Client: The target is a YCII-related domain-containing protein: MRDAKTVALVLRGHAWRDELTMREQAEIGGHLGLMVRLSREGVIEAAGPFSLPDERLEGDALGFILFADADLETATQALEDDPARAAGTVAYKVLPWYR

The starting binder is a nanobody, numbered sequentially along its chain: QVQLVESGGGLVQAGGSLRLSCAVSGRIDSSYLIGWFRQAPGKEREFVAGIILAYDFGYVADSAKGRFTISRDNAKNSVYLQMDSLKPEDTALYYCAAGRFLGFAGGERPSNFDYWGQGTQVTVSS

Modelled complex:
Amino acid sequence: MRDAKTVALVLRGHAWRDELTMREQAEIGGHLGLMVRLSREGVIEAAGPFSLPDERLEGDALGFILFADADLETATQALEDDPARAAGTVAYKVLPWYR
Amino acid sequence: QVQLVESGGGLVQAGGSLRLSCAVSGRIDSSYLIGWFRQAPGKEREFVAGIILAYDFGYVADSAKGRFTISRDNAKNSVYLQMDSLKPEDTALYYCAAGRFLGFAGGERPSNFDYWGQGTQVTVSS
């Protein structure tokens, strides 16, 4: 029971606008596009938000990503293309999750 | 309760285009994913395209990339599947479906959709 999966927390970035809902944030569509691509490629096993799209974020975390087989470095590299990360809208914390 | 009615199917020659419509009635809110599925004889239902209502975000399956487009008309409460460059292998019964958006990876399985239309037949001849 010491197998680790790689996970990522999706966090508010430095350009996150607290007065806006999740769907109103810059490049949120680009973030969704990356999630579609990674899901199709089998890179992620699950991804979903912690808040409904028309709610304001309470706290720092937007959502959660579970990777299928990637190690921490590979998962970090997969997330580098996120337009929302590039815009500063989101940031990532990539972590091991022991099951 | 949500009701879905598809229209726009028919017979078309290879290379042609069709636009499918899904009229949505009943209580539907931003939490829904509206999807198009297709099923050829002897095959399982296959996800073709979906639109996440909360984000007004449409996407298509890899088999449809570059050829199909999903869009929404809020005034008409309708979702459209524009199908271009049709091939004989696109021949299938096309269903509109609605379910709560449950995130990515596995969220497009037929079992995650609670409401289904009757289907509209698309037949592509060579």

Consultant: Every structure and outcome here is a computed prediction, with no experimental confirmation.

Client: The first step is Y55W with F57W in CDR2. Y55 rests against target L32 and P53, and F57 against target G29, L32 and V36. Does this make the binder less effective?

Consultant: No, it is predicted to be far more effective. W55 additionally reaches target M22, R23, I28 and P49, and W57 adds target G33. The larger rings probably cover enough nonpolar surface to outweigh the loss of CDR3 hydrogen bonds to target A47 and S39. This becomes the parent sequence.

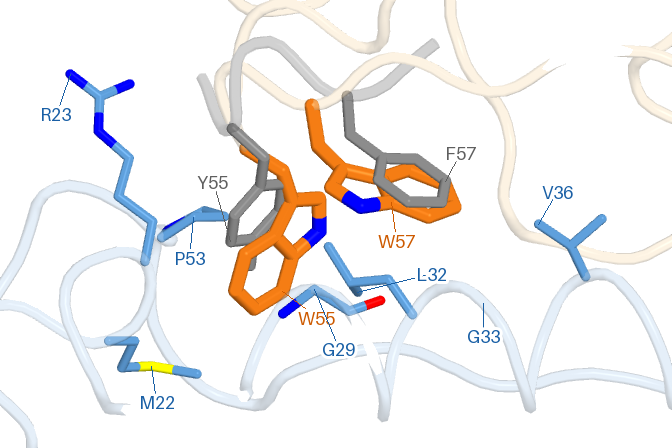
Y55W and F57W, with old side chains gray, new ones orange, and target residues including M22, L32, V36 and P53 blue. The close-ups each come from a single predicted structure, whose polar contacts are dashed; the text follows the consensus of the predictions, so the two can differ.

Client: Next come Y59F and G103E. Binder Y59 touches target V36, while G103 in CDR3 grazes target A47. Stronger binder, weaker binder or no change?

Consultant: A much weaker binder is predicted, with no reliable placement on the target. Losing the tyrosine hydroxyl or replacing a flexible glycine with a charged residue could be responsible.

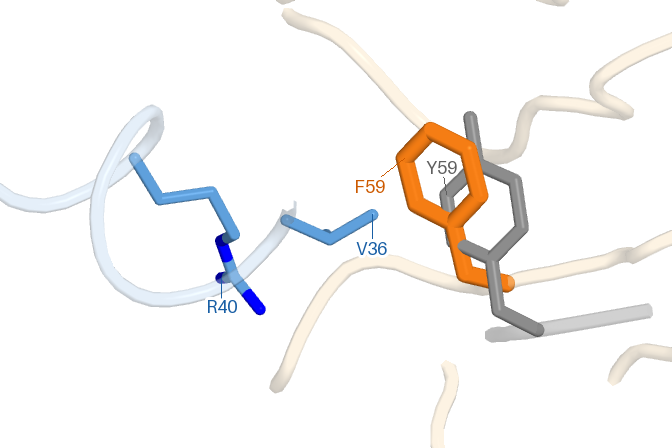
Y59F beside target V36 and R40.

Client: How would you describe the impact of W55F with G103V? W55 lies on the target patch around M22, L32 and P49, and G103 skims target A47.

Consultant: Strongly negative, the prediction says. F55 keeps most of the patch but loses target P49, which binder L102 picks up, and V103 finds no lasting contact. The smaller ring or a stiffer CDR3 may account for the cost.

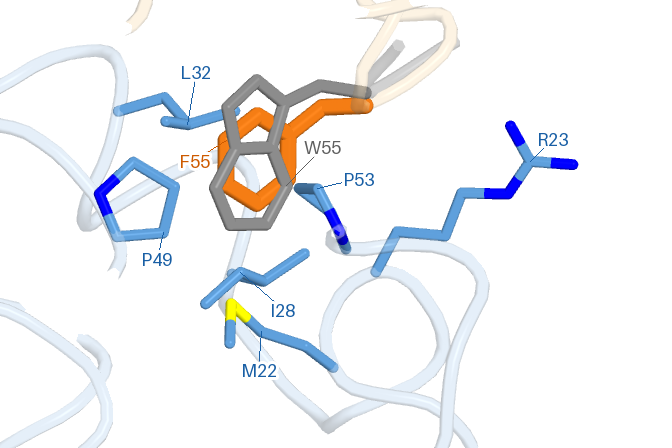
W55F among target M22, R23, I28, L32, P49 and P53.

Client: Is binding lower or higher after Y59D and F104I? Y59 meets target V36. F104 sits against target L32, M35, V36 and A47, and its backbone hydrogen-bonds to target S39.

Consultant: Much lower, as modelled. D59 forms a salt bridge with target R40, but binder V60 and D62 lose their links to that arginine. I104 retains target L32, M35 and V36 and makes a backbone hydrogen bond with A47. The new bridge may merely displace existing interactions, and isoleucine may fill the space less well than a ring.

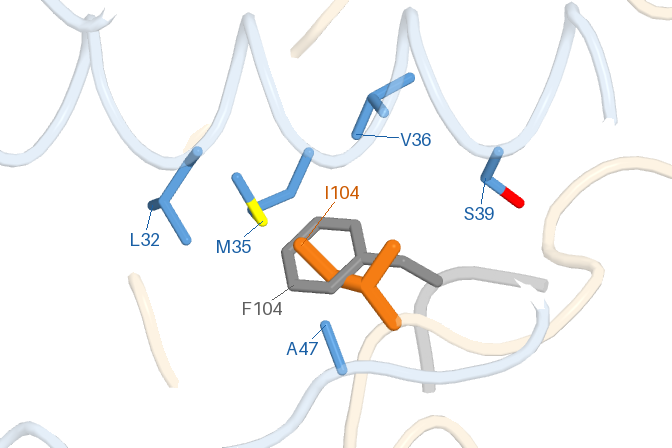
F104I with target L32, M35, V36, S39 and A47.

Client: What verdict would you give F104W with E108S? F104 occupies that same nonpolar patch, and E108 forms a salt bridge with target R40.

Consultant: Unfavourable; predicted binding falls sharply, and no convincing arrangement emerges. Tryptophan might be too bulky here, and serine cannot supply the bridge's negative charge.

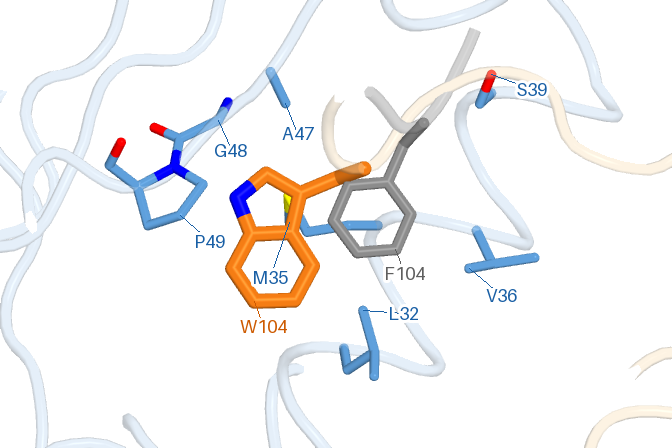
F104W near target L32, M35, V36, A47 and P49.

Client: With L33Q and A54I, would the binder hold on more firmly? L33 in CDR1 has no stable target contact. A54 touches target P53 and hydrogen-bonds through its backbone to target R23.

Consultant: Yes, a firmer hold is predicted, and both substitutions join the parent sequence. I54 keeps alanine's contacts, and Q33 remains unengaged. Binder D56 now leans on target R23, while F104 leaves target A47. CDR2 may settle more snugly, but the contacts do not clearly explain the gain.

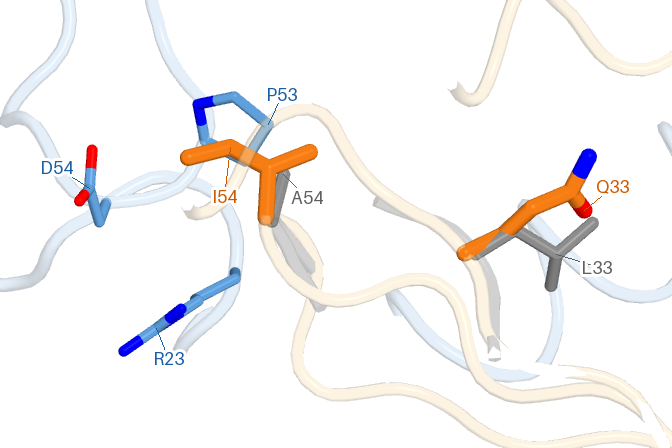
A54I and L33Q, shown with target R23, P53 and D54.

Client: Do D56Q and E108T render the binder less effective? D56 lies against target R23, and E108 both touches and salt-bridges target R40.

Consultant: Yes, far less effective in the prediction, which cannot place it with confidence. Each substitution removes a negative charge beside a target arginine, plausibly weakening the attraction.

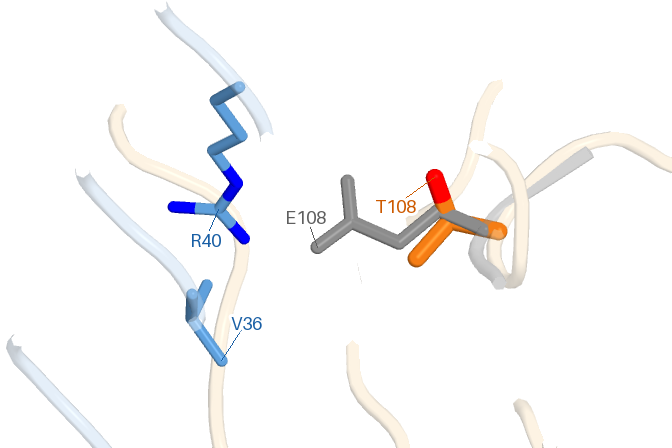
E108T laid onto the parent's pose, near target V36 and R40.

Client: Consider D56E with F104H. D56 contacts target R23; F104 contacts target L32, M35 and V36 and hydrogen-bonds to S39. Which bin: stronger, weaker or unchanged?

Consultant: Weaker, by a large computed margin. E56 only brushes target R23, and H104 only brushes target E45. The hydrogen bond to R23 passes from binder I54 to W55, and binder V60 and D62 let go of target R40. Histidine is probably too polar for phenylalanine's patch, though the longer acid may contribute.

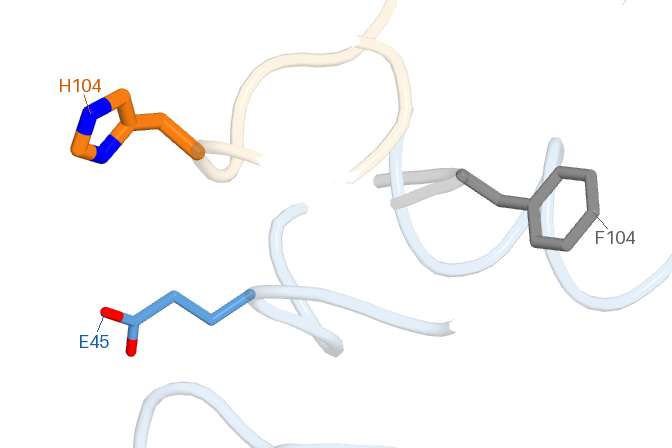
F104H near target E45, with the old binder laid onto the new pose.

Client: What is the impact of I54L with F104R? I54 touches target P53 and hydrogen-bonds to R23, while F104 covers target L32, M35 and V36.

Consultant: Very negative, going by the prediction. The binder shifts, putting L54 against target P49 and P53. R104 pairs with target D69 but sits near the like charge of target K5. Binder D56 loses target R23, and V60 and D62 lose target R40. A new salt bridge seems poor compensation for the original fit.

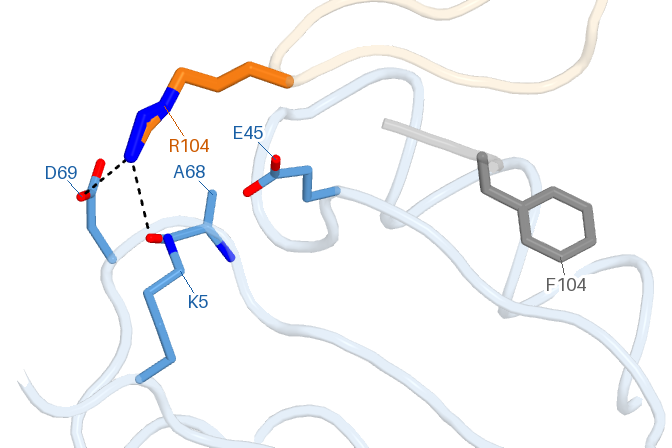
F104R with target K5, E45, A68 and D69, the old binder laid onto the new pose.

Client: Is binding lower or higher after F104E and A105V? F104 lies on that nonpolar stretch of target helix, and A105 meets target E45 in a strand.

Consultant: Predicted binding is far lower, without a trustworthy pose. Burying a carboxylate among nonpolar side chains is usually costly, although this step cannot separate the substitutions.

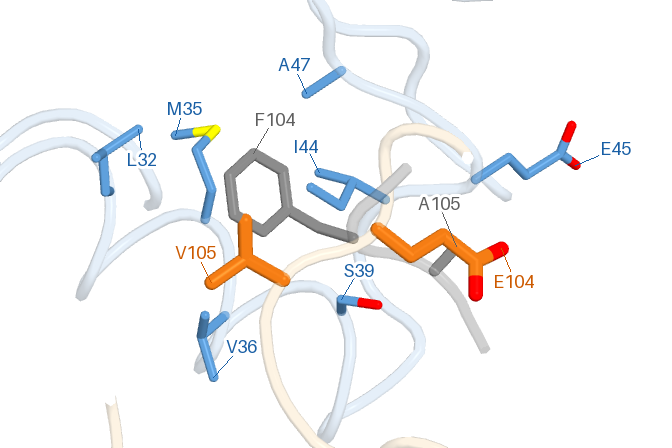
F104E and A105V laid onto the parent's pose, near target L32, M35, V36, I44 and E45.

Client: And your verdict on L53P with F104R? L53 just grazes target R23, and F104 again starts on target L32, M35 and V36.

Consultant: Unfavourable; modelled binding goes down. Binder P53 still grazes target R23, and R104 scarcely reaches target E45, which A105 loses. Binder I54 gains target L52 and D54, and F101 gains target V36, apparently too little to replace phenylalanine's packing.

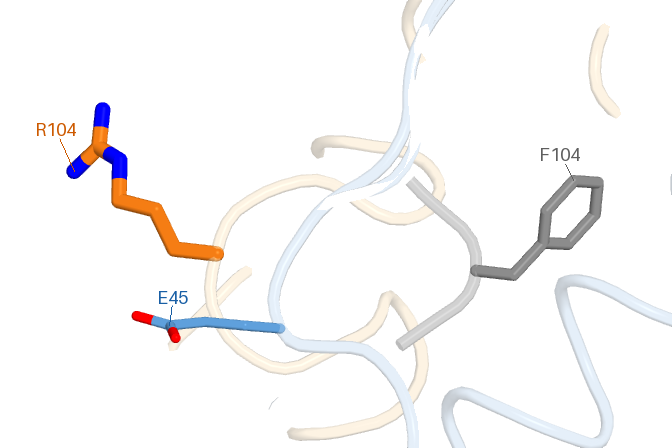
F104R beside target E45, with the old binder laid onto the new pose.

Client: Would W55Y and W57F give a firmer hold? W55 spans target M22, R23, I28, L32, P49 and P53, and W57 covers target G29, L32, G33 and V36.

Consultant: No, a much looser one is expected. Y55 retains only target L32 and P53, and F57 only target G29 and L32, although CDR3 gains contacts with target A46 and A47. This reversal of the first step supports the tryptophans as a pair. The target's helical glycines likely leave room for a broad, flat ring.

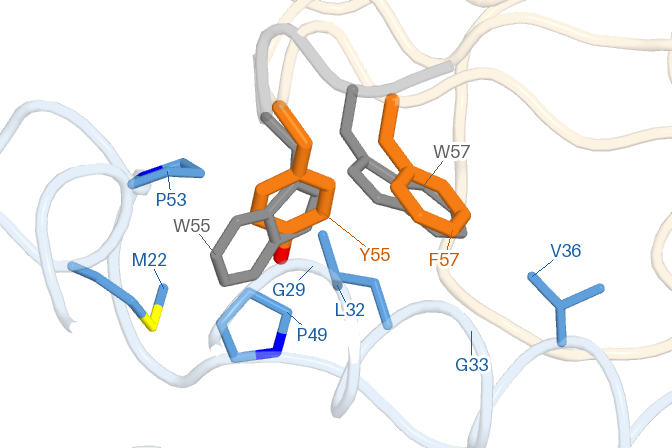
W55Y and W57F with target M22, G29, L32, G33, V36, P49 and P53.

Client: Do F101W and A105V make the binder less effective? F101 has no persistent target contact, and A105 touches target E45.

Consultant: No, more effective as computed, so both enter the parent sequence. V105 reaches target I44 as well as E45, while W101 still has no steady partner. Extra nonpolar packing by valine is a plausible reason, but an indirect effect of W101 is also possible.

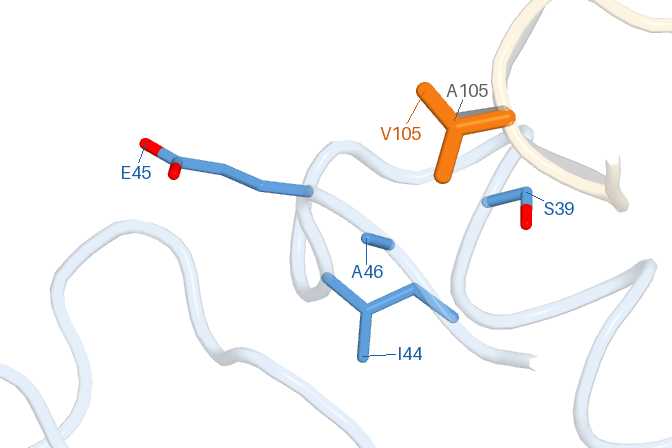
A105V beside target S39, I44, E45 and A46.

Client: How would you sort L53W with E108D: stronger, weaker or unchanged? L53 skims target R23, and E108 salt-bridges target R40.

Consultant: Much weaker by prediction, with no dependable pose. Aspartate keeps the charge but may be too short for the bridge, or tryptophan may crowd CDR2.

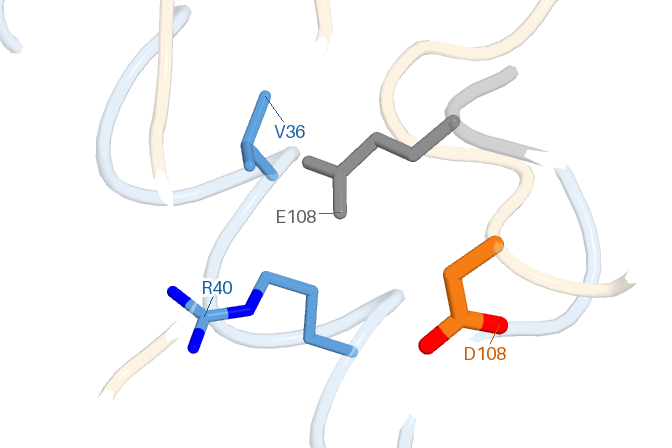
E108D near target V36 and R40.

Client: What impact do W55Y and V105R have? W55 now touches target M22, R23, L32, P49 and P53, and V105 touches target I44 and E45.

Consultant: A heavily negative one is predicted. Y55 keeps only target M22 and L32, R105 merely brushes target S39, E45 and A46, and I54 loses its hydrogen bond to target R23. Poorer packing at both sites probably outweighs new CDR3 contacts with target A47 and P49.

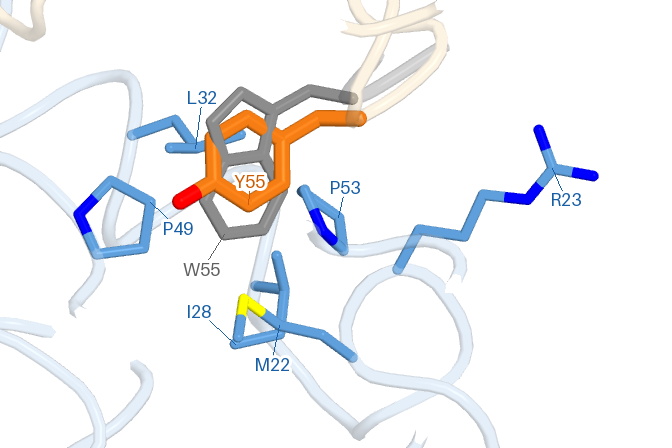
W55Y among target M22, R23, I28, L32, P49 and P53.

Client: Is binding lower or higher with L53Y and W57I? L53 lightly touches target R23, and W57 lies across target G29, L32, G33 and V36.

Consultant: Far lower, as modelled, and the binder's placement is uncertain. Branched isoleucine probably cannot cover the helix as a flat ring does, though Y53 may also interfere.

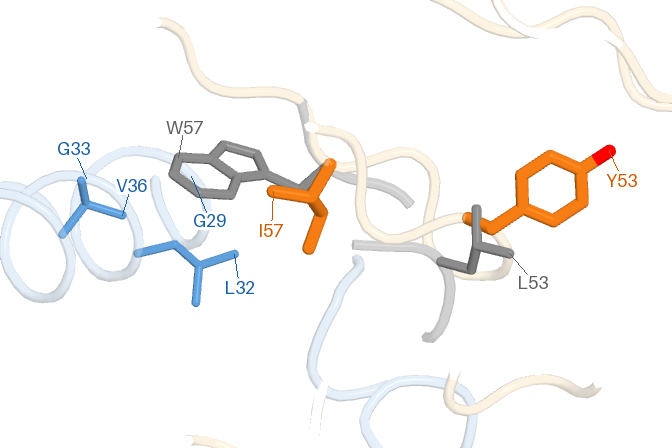
W57I and L53Y laid onto the parent's pose, with target G29, L32, G33 and V36.

Client: What is the verdict on Y59W with E108Q? Y59 rests on target V36, and E108 pairs with target R40.

Consultant: Unfavourable; expected binding drops. W59 still touches V36, but Q108 has no stable contact. Binder V60 loses target R40 and V105 loses target I44 and E45, while CDR3 gains target A47 and P49. Losing the charge pair is a likely contributor.

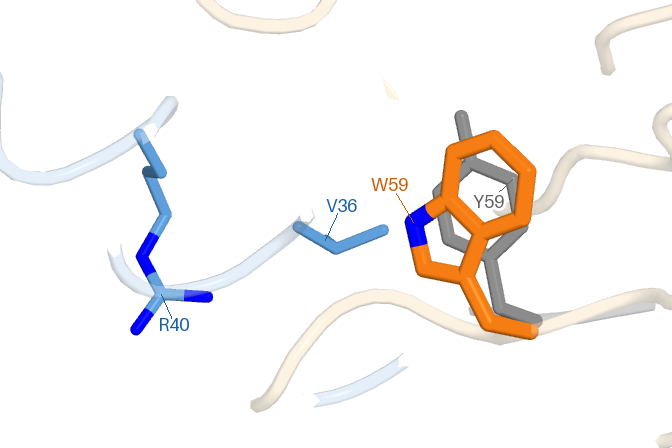
Y59W beside target V36 and R40.

Client: Which design comes out best overall?

Consultant: The one carrying L33Q, A54I, Y55W, F57W, F101W and A105V. It has a confidently modelled interface and is predicted to bind far better than the start: QVQLVESGGGLVQAGGSLRLSCAVSGRIDSSYQIGWFRQAPGKEREFVAGIILIWDWGYVADSAKGRFTISRDNAKNSVYLQMDSLKPEDTALYYCAAGRWLGFVGGERPSNFDYWGQGTQVTVSS

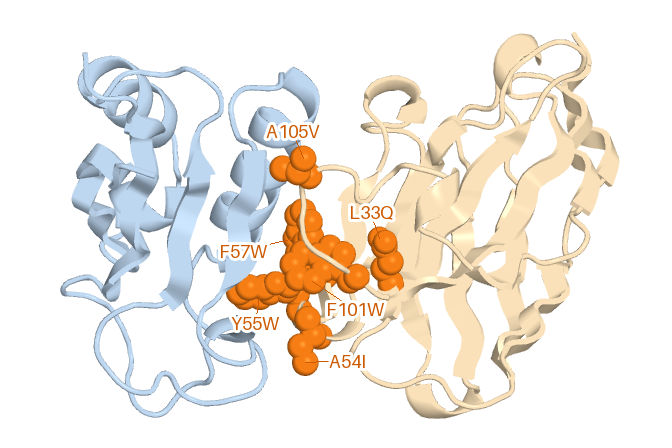
The whole final complex, with the target pale blue, the binder pale orange and side chains that differ from the start as orange spheres.

Client: What does this target want from a binder?

Consultant: The predictions favour broad nonpolar coverage around target L32. Binder W55 extends toward target M22, P49 and P53, W57 lies over target G29 and G33, and F104 meets target M35 and V36. Alongside, they favour Y59 on target V36 and modest nonpolar side chains at binder 54 and 105. They also favour acids beside the target's arginines: D56 by R23, and D62 and E108 by R40, which binder V60's backbone also engages.

They disfavour smaller side chains at binder 55 and 57, replacing F104, arginine at 105, and shortening or neutralising E108. Because the substitutions come in pairs, each single-position preference remains an inference.